Client: My target is a DUF669 domain-containing protein from Bacillota.

Target sequence: MKYLSWTGLQHFYDKYIKSVNDQLKDVKSALSSFVEKKDIVDNLTSQAGDAPLSANMGRELSEDMSVETEWKIYNENNWELKYRKSGYKRYQVRVIYTDKNGSHDNKDRLIMRGCPFTPDGDQRLVMLMNVAQQIVGTGNIQFRTNRNVTLSAEEYNSPVTYECYGEVIVQ

Starting minibinder: SEEERKKEQLKEAKRLFDQEYKQSKREGMSDEETADLFEQLAENLLIKGNDEEVVKKALEWGKKKL

Modelled complex:
Amino acid sequence: MKYLSWTGLQHFYDKYIKSVNDQLKDVKSALSSFVEKKDIVDNLTSQAGDAPLSANMGRELSEDMSVETEWKIYNENNWELKYRKSGYKRYQVRVIYTDKNGSHDNKDRLIMRGCPFTPDGDQRLVMLMNVAQQIVGTGNIQFRTNRNVTLSAEEYNSPVTYECYGEVIVQ
Amino acid sequence: SEEERKKEQLKEAKRLFDQEYKQSKREGMSDEETADLFEQLAENLLIKGNDEEVVKKALEWGKKKL
């Protein structure tokens, strides 16, 4: 074609140019709704009030505030730890430890390594000492910040089962 | 009788609080730390099936030591 008529230019515009312009407007509109990865905040300390919170931080916050109804179990040798999240940075714990020899000194005896949570400071709970399902005394269990758990208890000269229910504040 | 059972439970509960008090003193614990352990001991006695009024009386008796 050596030239375009006014009618030919109108058809070309209506069929091709207008469509391209409409698509560009759609792309511009879509871009204005995008969030760039650099603008996503992955902490709770940002002061950028108009920045979106990351899905990772949303998940972490939801987990921190959660309460669990099912007990998780962690055990090794002659002890069992049942634990569950009971609130913000709080775990309910239930410990059973059996000393088949019965005799011990009243010192920090290591009974567990690798506690599944990290205490917020060393924390002490009272344990009941049982012989033949009768309470005979008390001991103390300590959840340490290095995730070791230690026991100190009164001396007793027959097999003892220690039991404890309490709560530990965690980091 | 139930009254005799509660009396024996109270005697045993007081003995346990006294034992814990002595342990806490031996380890140099503050009164606040010891009071927290007393509360937790009371809860464990309730879980073991001790009478609620007995445990409350023993807890108050133990706290008076502080």
């Amino acid at each position: 074609m050596k030239y375009l008529s006014w009618t030919g230019l109108q058809h070309f515009y209506d069929k091709y140019i207008k469509s391209v312009n409409d698509q560009l407007k759609d792309v511009k509109s879509a871009l204005s709704s995008f969030v760039e990865k650099k603008d996503i905040v992955d902490n709770l300390t940002s002061q950028a009030g108009d920045a979106p919170l990351s899905a990772n931080m949303g998940r972490e916050l939801s987990e921190d505030m959660s309460v669990e109804t099912e007990w998780k179990i962690y055990n090794e040798n002659n002890w069992e730890l049942k634990y569950r999240k009971s609130g913000y940075k709080r775990y309910q714990v239930r410990v059973i430890y059996t000393d088949k020899n019965g005799s011990h000194d009243n010192k920090d005896r290591l009974i567990m390594r690798g506690c599944p949570f990290t205490p917020d400071g060393d924390q002490r709970l009272v344990m009941l000492m049982n012989v033949a399902q009768q309470i005979v005394g008390t001991g103390n269990i300590q959840f340490r910040t290095n995730r070791n758990v230690t026991l100190s208890a009164e001396e007793y000269n027959s097999p003892v089962t220690y039991e404890c229910y309490g709560e530990v504040i965690v980091q | 009788s139930e009254e005799e059972r509660k009396k024996e439970q109270l005697k045993e509960a007081k003995r346990l609080f006294d034992q814990e008090y002595k342990q806490s003193k031996r380890e140099g614990m503050s009164d606040e730390e010891t009071a927290d352990l007393f509360e937790q001991l009371a809860e464990n006695l309730l879980i073991k099936g001790n009478d609620e009024e007995v445990v409350k009386k023993a807890l108050e008796w133990g706290k008076k030591k502080l």

Consultant: Every structure and outcome here is a model's prediction, untested by experiment.

Client: The binder's E20 rests on the target's V126 and hydrogen-bonds to T138, while its E27 forms a salt bridge with target R124. Does E20M/E27M hold on any differently?

Consultant: Yes, it is predicted to lose hold. M20 only grazes the target, and M27 lies against target S152. Methionine cannot replace either polar link, which probably explains the loss.

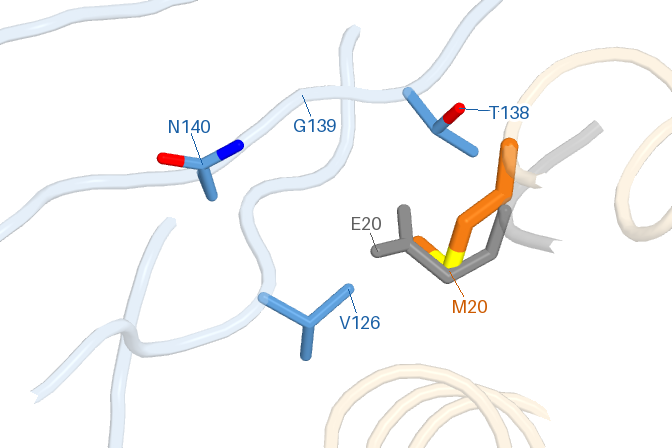
E20M near target V126, T138, G139 and N140, with the old side chain gray, the new one orange and target residues blue. Each close-up shows one of several predicted models, with close polar atoms joined by dashes; some don't hold up in repeat predictions, and the text doesn't count them.

Client: In the binder, R26 pairs with target E154, and L45 brushes target L128 and I135. Would R26I/L45V be a step backward?

Consultant: Yes, predicted binding worsens sharply, and the model finds no reliable placement. Losing the charge pair or disturbing the binder's second helix could be responsible.

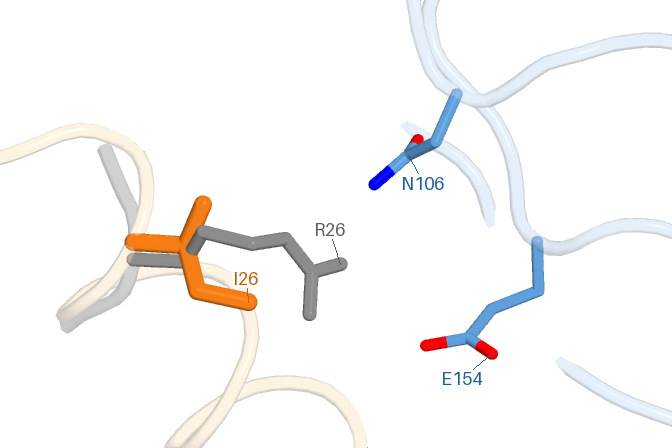
R26I laid onto the earlier design's pose, near target N106 and E154.

Client: Back to E20, on target V126 and T138, along with L37, which covers target R124, L125 and V126. What does E20N/L37V do to binding?

Consultant: Predicted binding is unchanged. N20 keeps the T138 hydrogen bond and V37 still reaches V126, which apparently suffices. The starting design remains the baseline, our best so far.

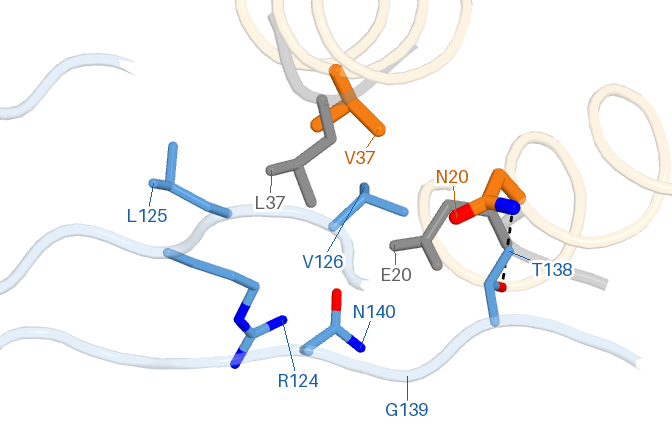
E20N/L37V beside target R124 to V126 and T138 to N140.

Client: Binder L16 lies across target I135, G137 and T138. Would L16F/E20Y, which also replaces the glutamate bonded to T138, compromise the hold?

Consultant: Yes, the model expects so. F16 touches I135 and T138, and Y20 bonds to the target's G139 backbone, but binder Q19 loses its contacts with G137 and T138. Two rings may crowd this stretch of strand.

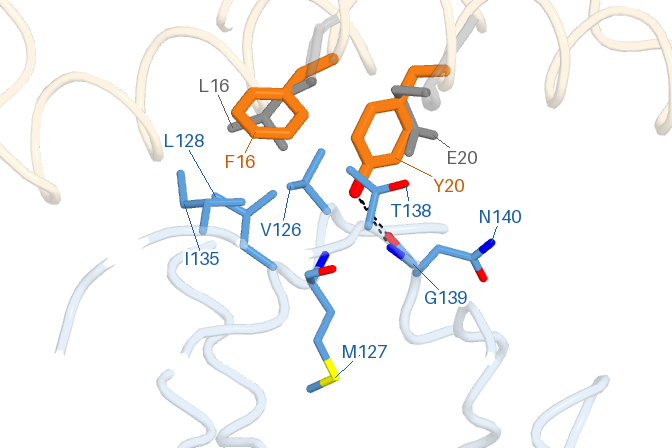
L16F/E20Y near target V126, I135, T138 and G139.

Client: Take those same two residues, on target V126 and the I135 strand. Does L16F/E20Q hold on differently?

Consultant: Yes, it is predicted to hold better, and becomes the baseline. F16 spans target I135 through T138, where glycine 137 leaves room for a flat ring. Q20 keeps V126 and hydrogen-bonds to target N140. Since only position 20 differs from the previous step, glutamine appears to fit better than tyrosine.

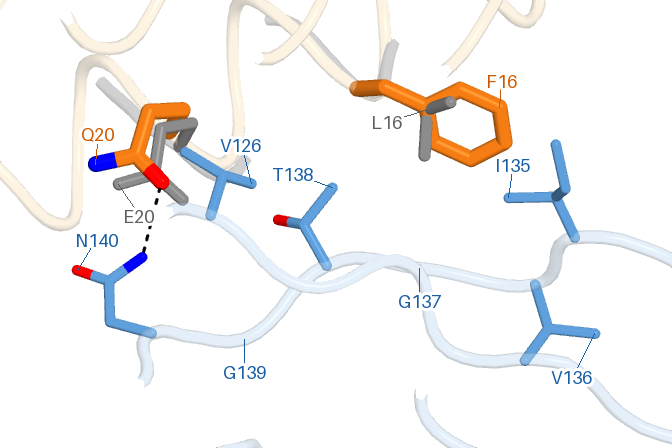
L16F/E20Q against target V126 and I135 to N140.

Client: The binder's loop residue M29 touches target R124. Its K48 leans on target L128 and I135 and pairs with E163. Would M29Q/K48E set us back?

Consultant: Yes, badly, in the prediction. Q29 still touches R124, but E48 puts a negative charge beside E163. That repulsion is the likely cause, and binder N44 also lets go of target Y165.

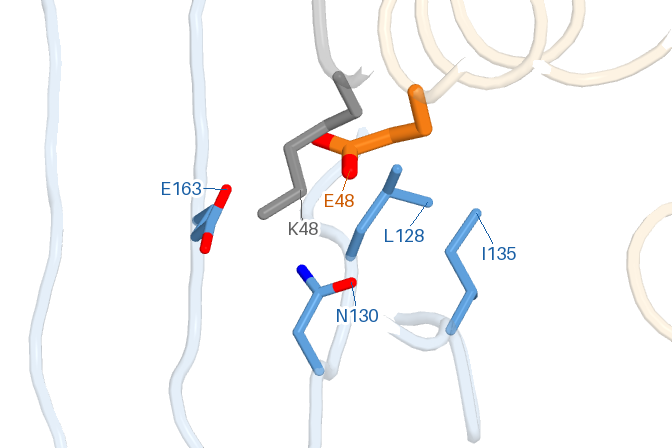
K48E among target L128, N130, I135 and E163.

Client: Binder Q40 sits on target L125 and V126, bonding to the backbones of V126 and Y165. With M29, beside R124, changed too, what is the consequence of M29R/Q40D?

Consultant: None to speak of in computed binding. D40 keeps the V126 bond and loses the one to Y165. R29 brings like charge near R124, perhaps tolerated because both side chains are flexible. The baseline stays.

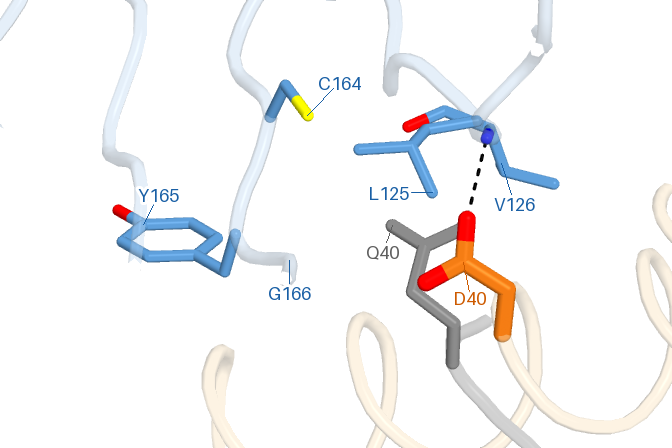
Q40D near target L125, V126 and Y165.

Client: Binder Q19 lies on target G137 and T138 and bonds to the T138 backbone, while K48 pairs with target E163. Would Q19S/K48F compromise the hold?

Consultant: Unlikely; the predicted hold stays the same, as does the baseline. S19 bonds to target E154, which also gains a salt bridge from binder R15. F48 packs against target L128, E163 and Y165, perhaps making up for the lost charge pair.

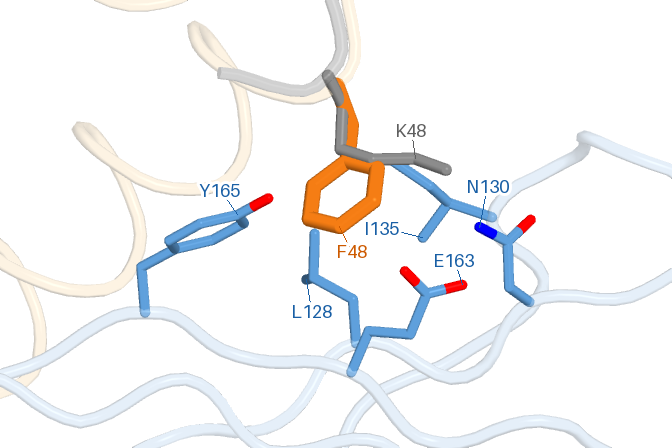
K48F among target L128, I135, E163 and Y165.

Client: Again Q19, on target T138, now with L37, which covers target R124 to V126. Does Q19K/L37A change the grip?

Consultant: Yes, the modelled grip is far weaker. K19 pairs with target E154 but leaves T138, and A37 hardly reaches V126. Valine was tolerated at 37, so alanine may be too small, though the lysine could share the blame.

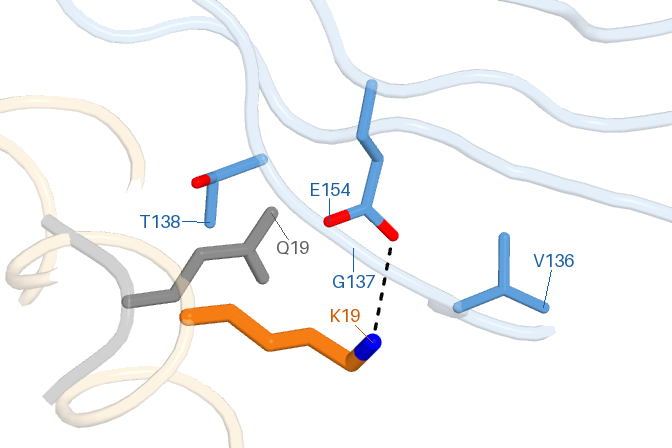
Q19K near target V136, G137, T138 and E154.

Client: Binder M29 touches target R124, and I47 touches target Y165. Would M29L/I47F be a step backward?

Consultant: No, more like standing still in the model, so we keep the baseline. L29 stays on R124, and F47 moves to target R94. Neither position seems very demanding.

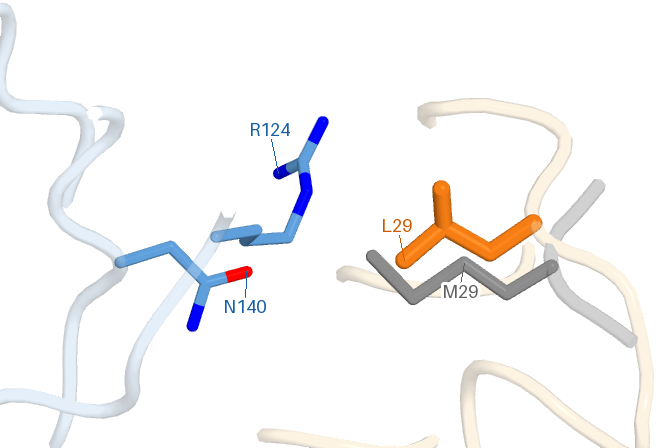
M29L near target R124 and N140.

Client: Binder Q23 touches target N140. N44 sits on target L128 and Y165, bonding to the latter's backbone. What follows from Q23R/N44L?

Consultant: Predicted binding becomes stronger, making this the baseline. R23 hydrogen-bonds to the target's T138 backbone and side chain, lies along G139 and N140, and pairs with E154. L44 trades its hydrogen bond for packing on V126, L128 and Y165, a greasy patch that suits leucine. Either swap or both could supply the gain.

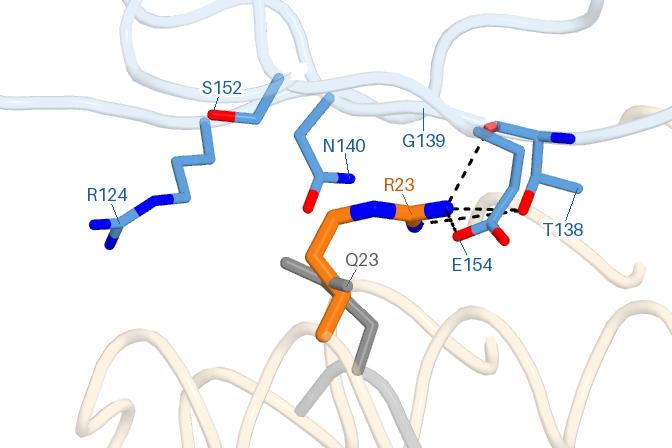
Q23R near target T138, G139, N140 and E154.

Client: With M29 on target R124, and K48 on target L128, I135 and E163, would M29I/K48H weaken the hold?

Consultant: Unlikely; the computed hold is about the same, and the baseline stands. I29 still touches R124. H48 keeps the packing and hydrogen-bonds to E163, suggesting that a full positive charge is optional there.

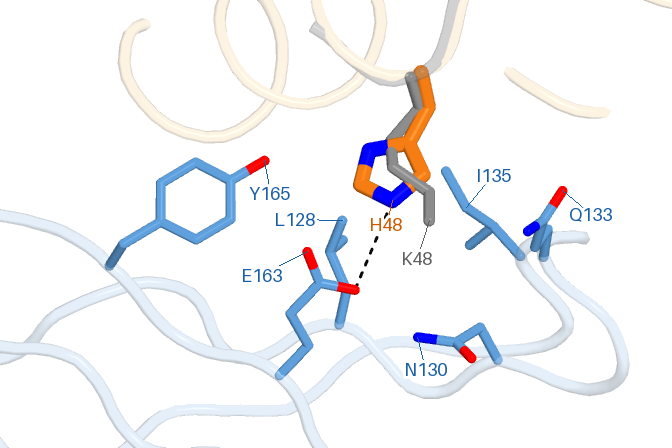
K48H among target L128, I135 and E163.

Client: Binder R23 links target T138 and E154, whereas K56, on the third helix, has no lasting target contact. Does R23M/K56Q hold on differently?

Consultant: Yes, it is expected to lose hold. M23 rests on target G139, N140 and S152 without those polar links, and binder Q19 loses its T138 bonds too. Q56 still makes no steady contact, so the missing arginine is the likelier cause.

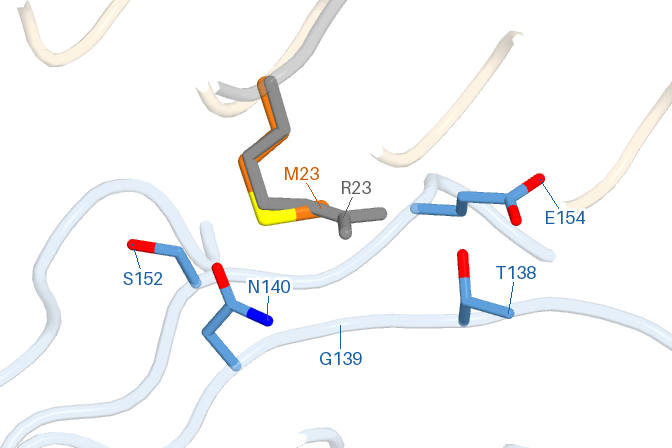
R23M near target T138, N140, S152 and E154.

Client: Would R23E/L41Y set us back? It replaces that arginine, paired with target E154, and the leucine resting on target V126.

Consultant: Yes, predicted binding falls steeply, with no trustworthy bound arrangement. Glutamate might repel E154, and tyrosine might be too bulky over V126, but the two cannot be separated.

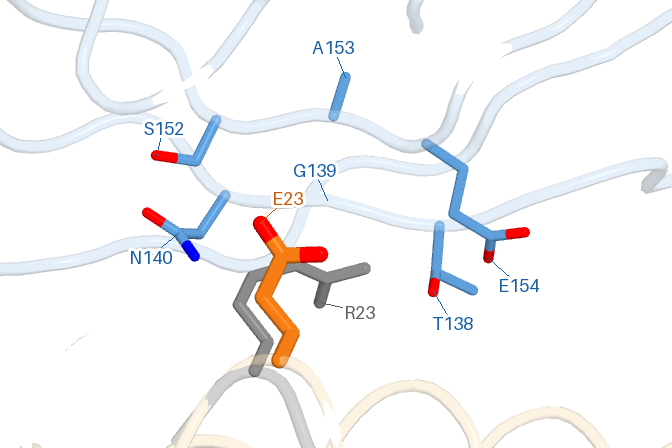
R23E near target T138, N140 and E154.

Client: Binder Q19 now bonds to both the backbone and side chain of target T138, and K48 pairs with target E163. What does Q19H/K48Q do?

Consultant: Binding becomes much weaker in the model. H19 keeps one T138 bond and Q48 hydrogen-bonds to E163, but binder R23 loses its links to T138 and E154. Other uncharged residues were tolerated at 48, so I suspect the histidine unsettles R23, one turn away.

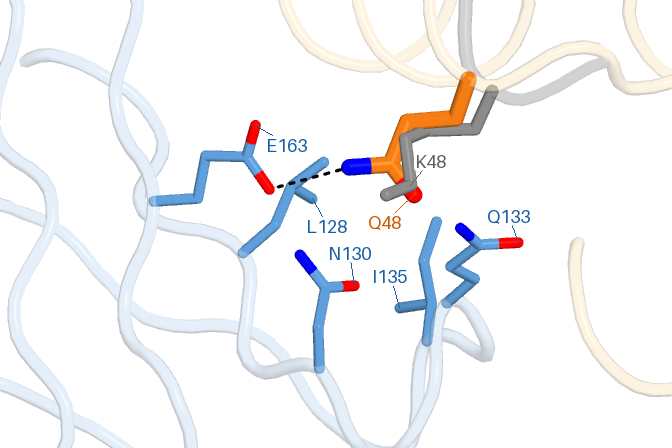
K48Q among target L128, I135 and E163.

Client: Binder F16 covers target I135 through T138, and M29 touches target R124. Would F16L/M29I compromise the hold?

Consultant: Unlikely; it is predicted to stay level, so the baseline remains. L16 misses V136 but covers the rest, and I29 keeps R124. The ring appears dispensable here.

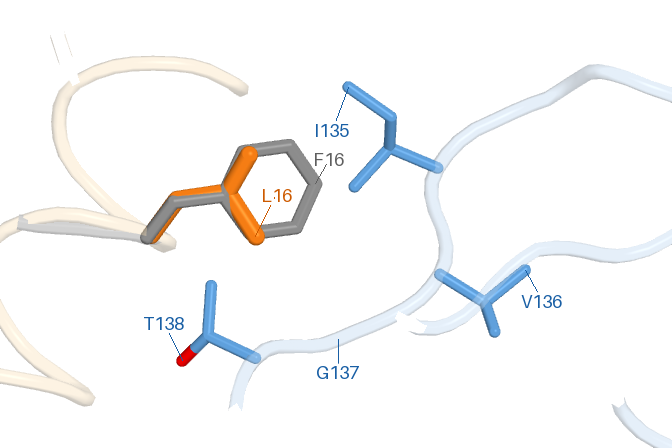
F16L against target I135, V136, G137 and T138.

Client: And with F16 on that strand and Q20 bonded to target N140, does F16L/Q20E hold on differently?

Consultant: Yes, the predicted hold weakens. L16 packs as in the previous step, where it was tolerated, which points to position 20. Yet E20 touches target V126 and bonds to both T138 and N140, so the contacts don't explain the loss. Burying a charge may be costly.

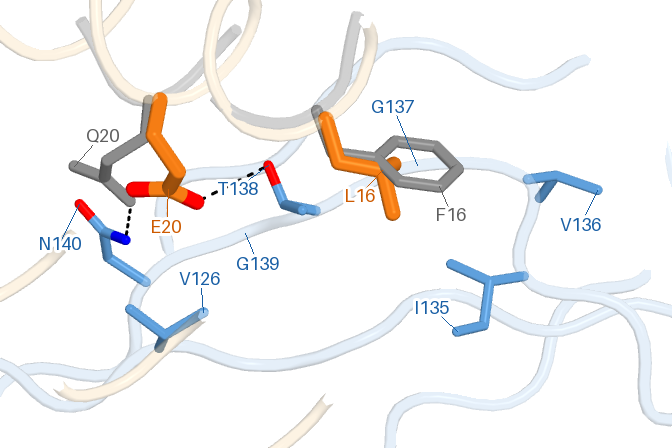
F16L/Q20E against target V126 and I135 to N140.

Client: Binder L44 lies on target V126, L128 and Y165, near K48 and its partner, target E163. Would L44F/K48Y be a step backward?

Consultant: No, the model has it standing still, and the baseline is unchanged. F44 covers the same patch plus target C164. Y48 packs on target L128, Q133 and I135 and bonds to N130 and E163. This area seems to accept rings without rewarding them.

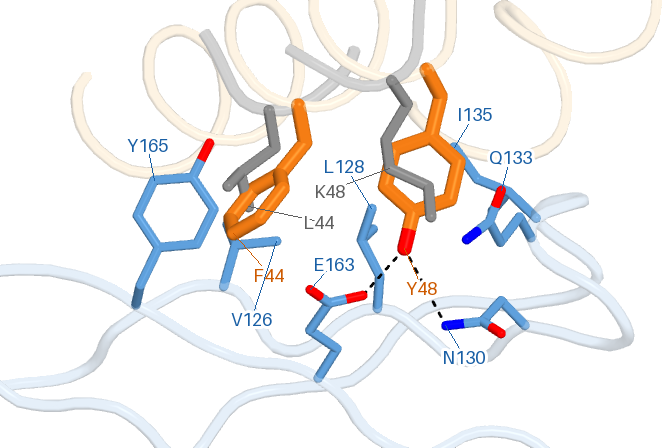
L44F/K48Y near target V126, L128, N130, E163 and Y165.

Client: Binder R15 just skims target V136, while Q19 bonds to target T138 and touches E154. What is the consequence of R15H/Q19R?

Consultant: Computed binding becomes weaker. H15 makes no stable contact. R19 pairs with E154 and bonds to the V136 backbone but abandons T138. The new salt bridge apparently fails to make up for what is lost.

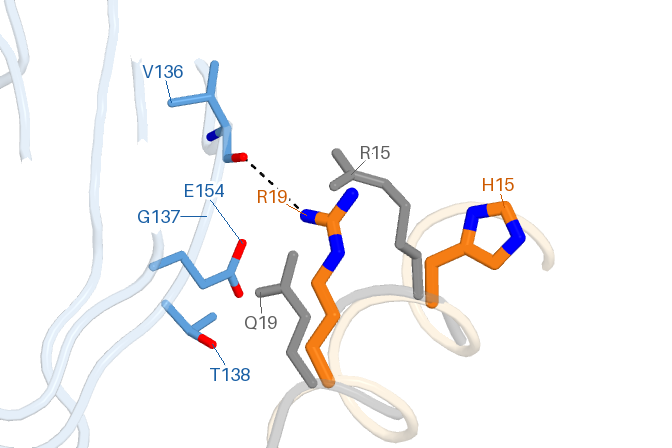
R15H/Q19R near target V136, G137, T138 and E154.

Client: Which design comes out best?

Consultant: The baseline carrying L16F/E20Q/Q23R/N44L. It is predicted to bind far better than the start, with a confidently modelled interface.

Final sequence: SEEERKKEQLKEAKRFFDQQYKRSKREGMSDEETADLFEQLAELLLIKGNDEEVVKKALEWGKKKL

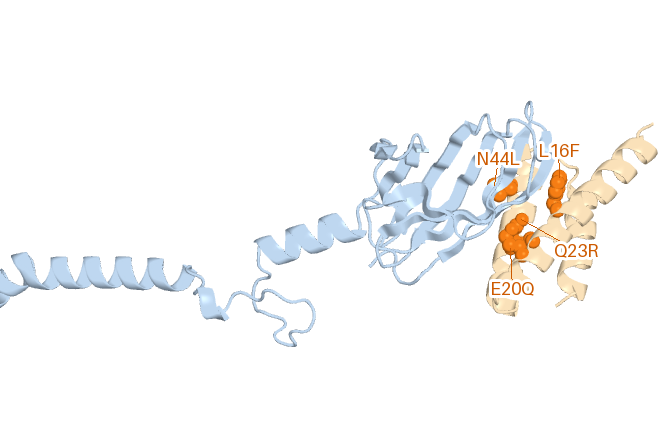
The final complex, with the target pale blue, the binder pale orange and side chains that differ from the start as orange spheres.

Client: So what does this target want from a binder?

Consultant: The predictions favor two helices lying across its strands. On the first, they favor phenylalanine or leucine at 16 over target I135 to T138, glutamine at 19 for T138, and a neutral amide at 20, with glutamine reaching N140. Arginine at 23 links T138 to E154, which binder R26 also engages, while binder E27 pairs with target R124.

On the second helix, they favor hydrophobic side chains at 37, 41 and 44, covering target L125, V126, L128 and Y165. Position 48 takes lysine or a ring beside target L128 and E163, and loop position 29 is permissive.

The predictions argue against acids facing target E154 or E163, losing the arginines at 23 or 26, lysine, arginine or histidine at 19, methionine or tyrosine at 20, alanine at 37 and tyrosine at 41. Since the swaps came in pairs, most of these single-position preferences remain inferences.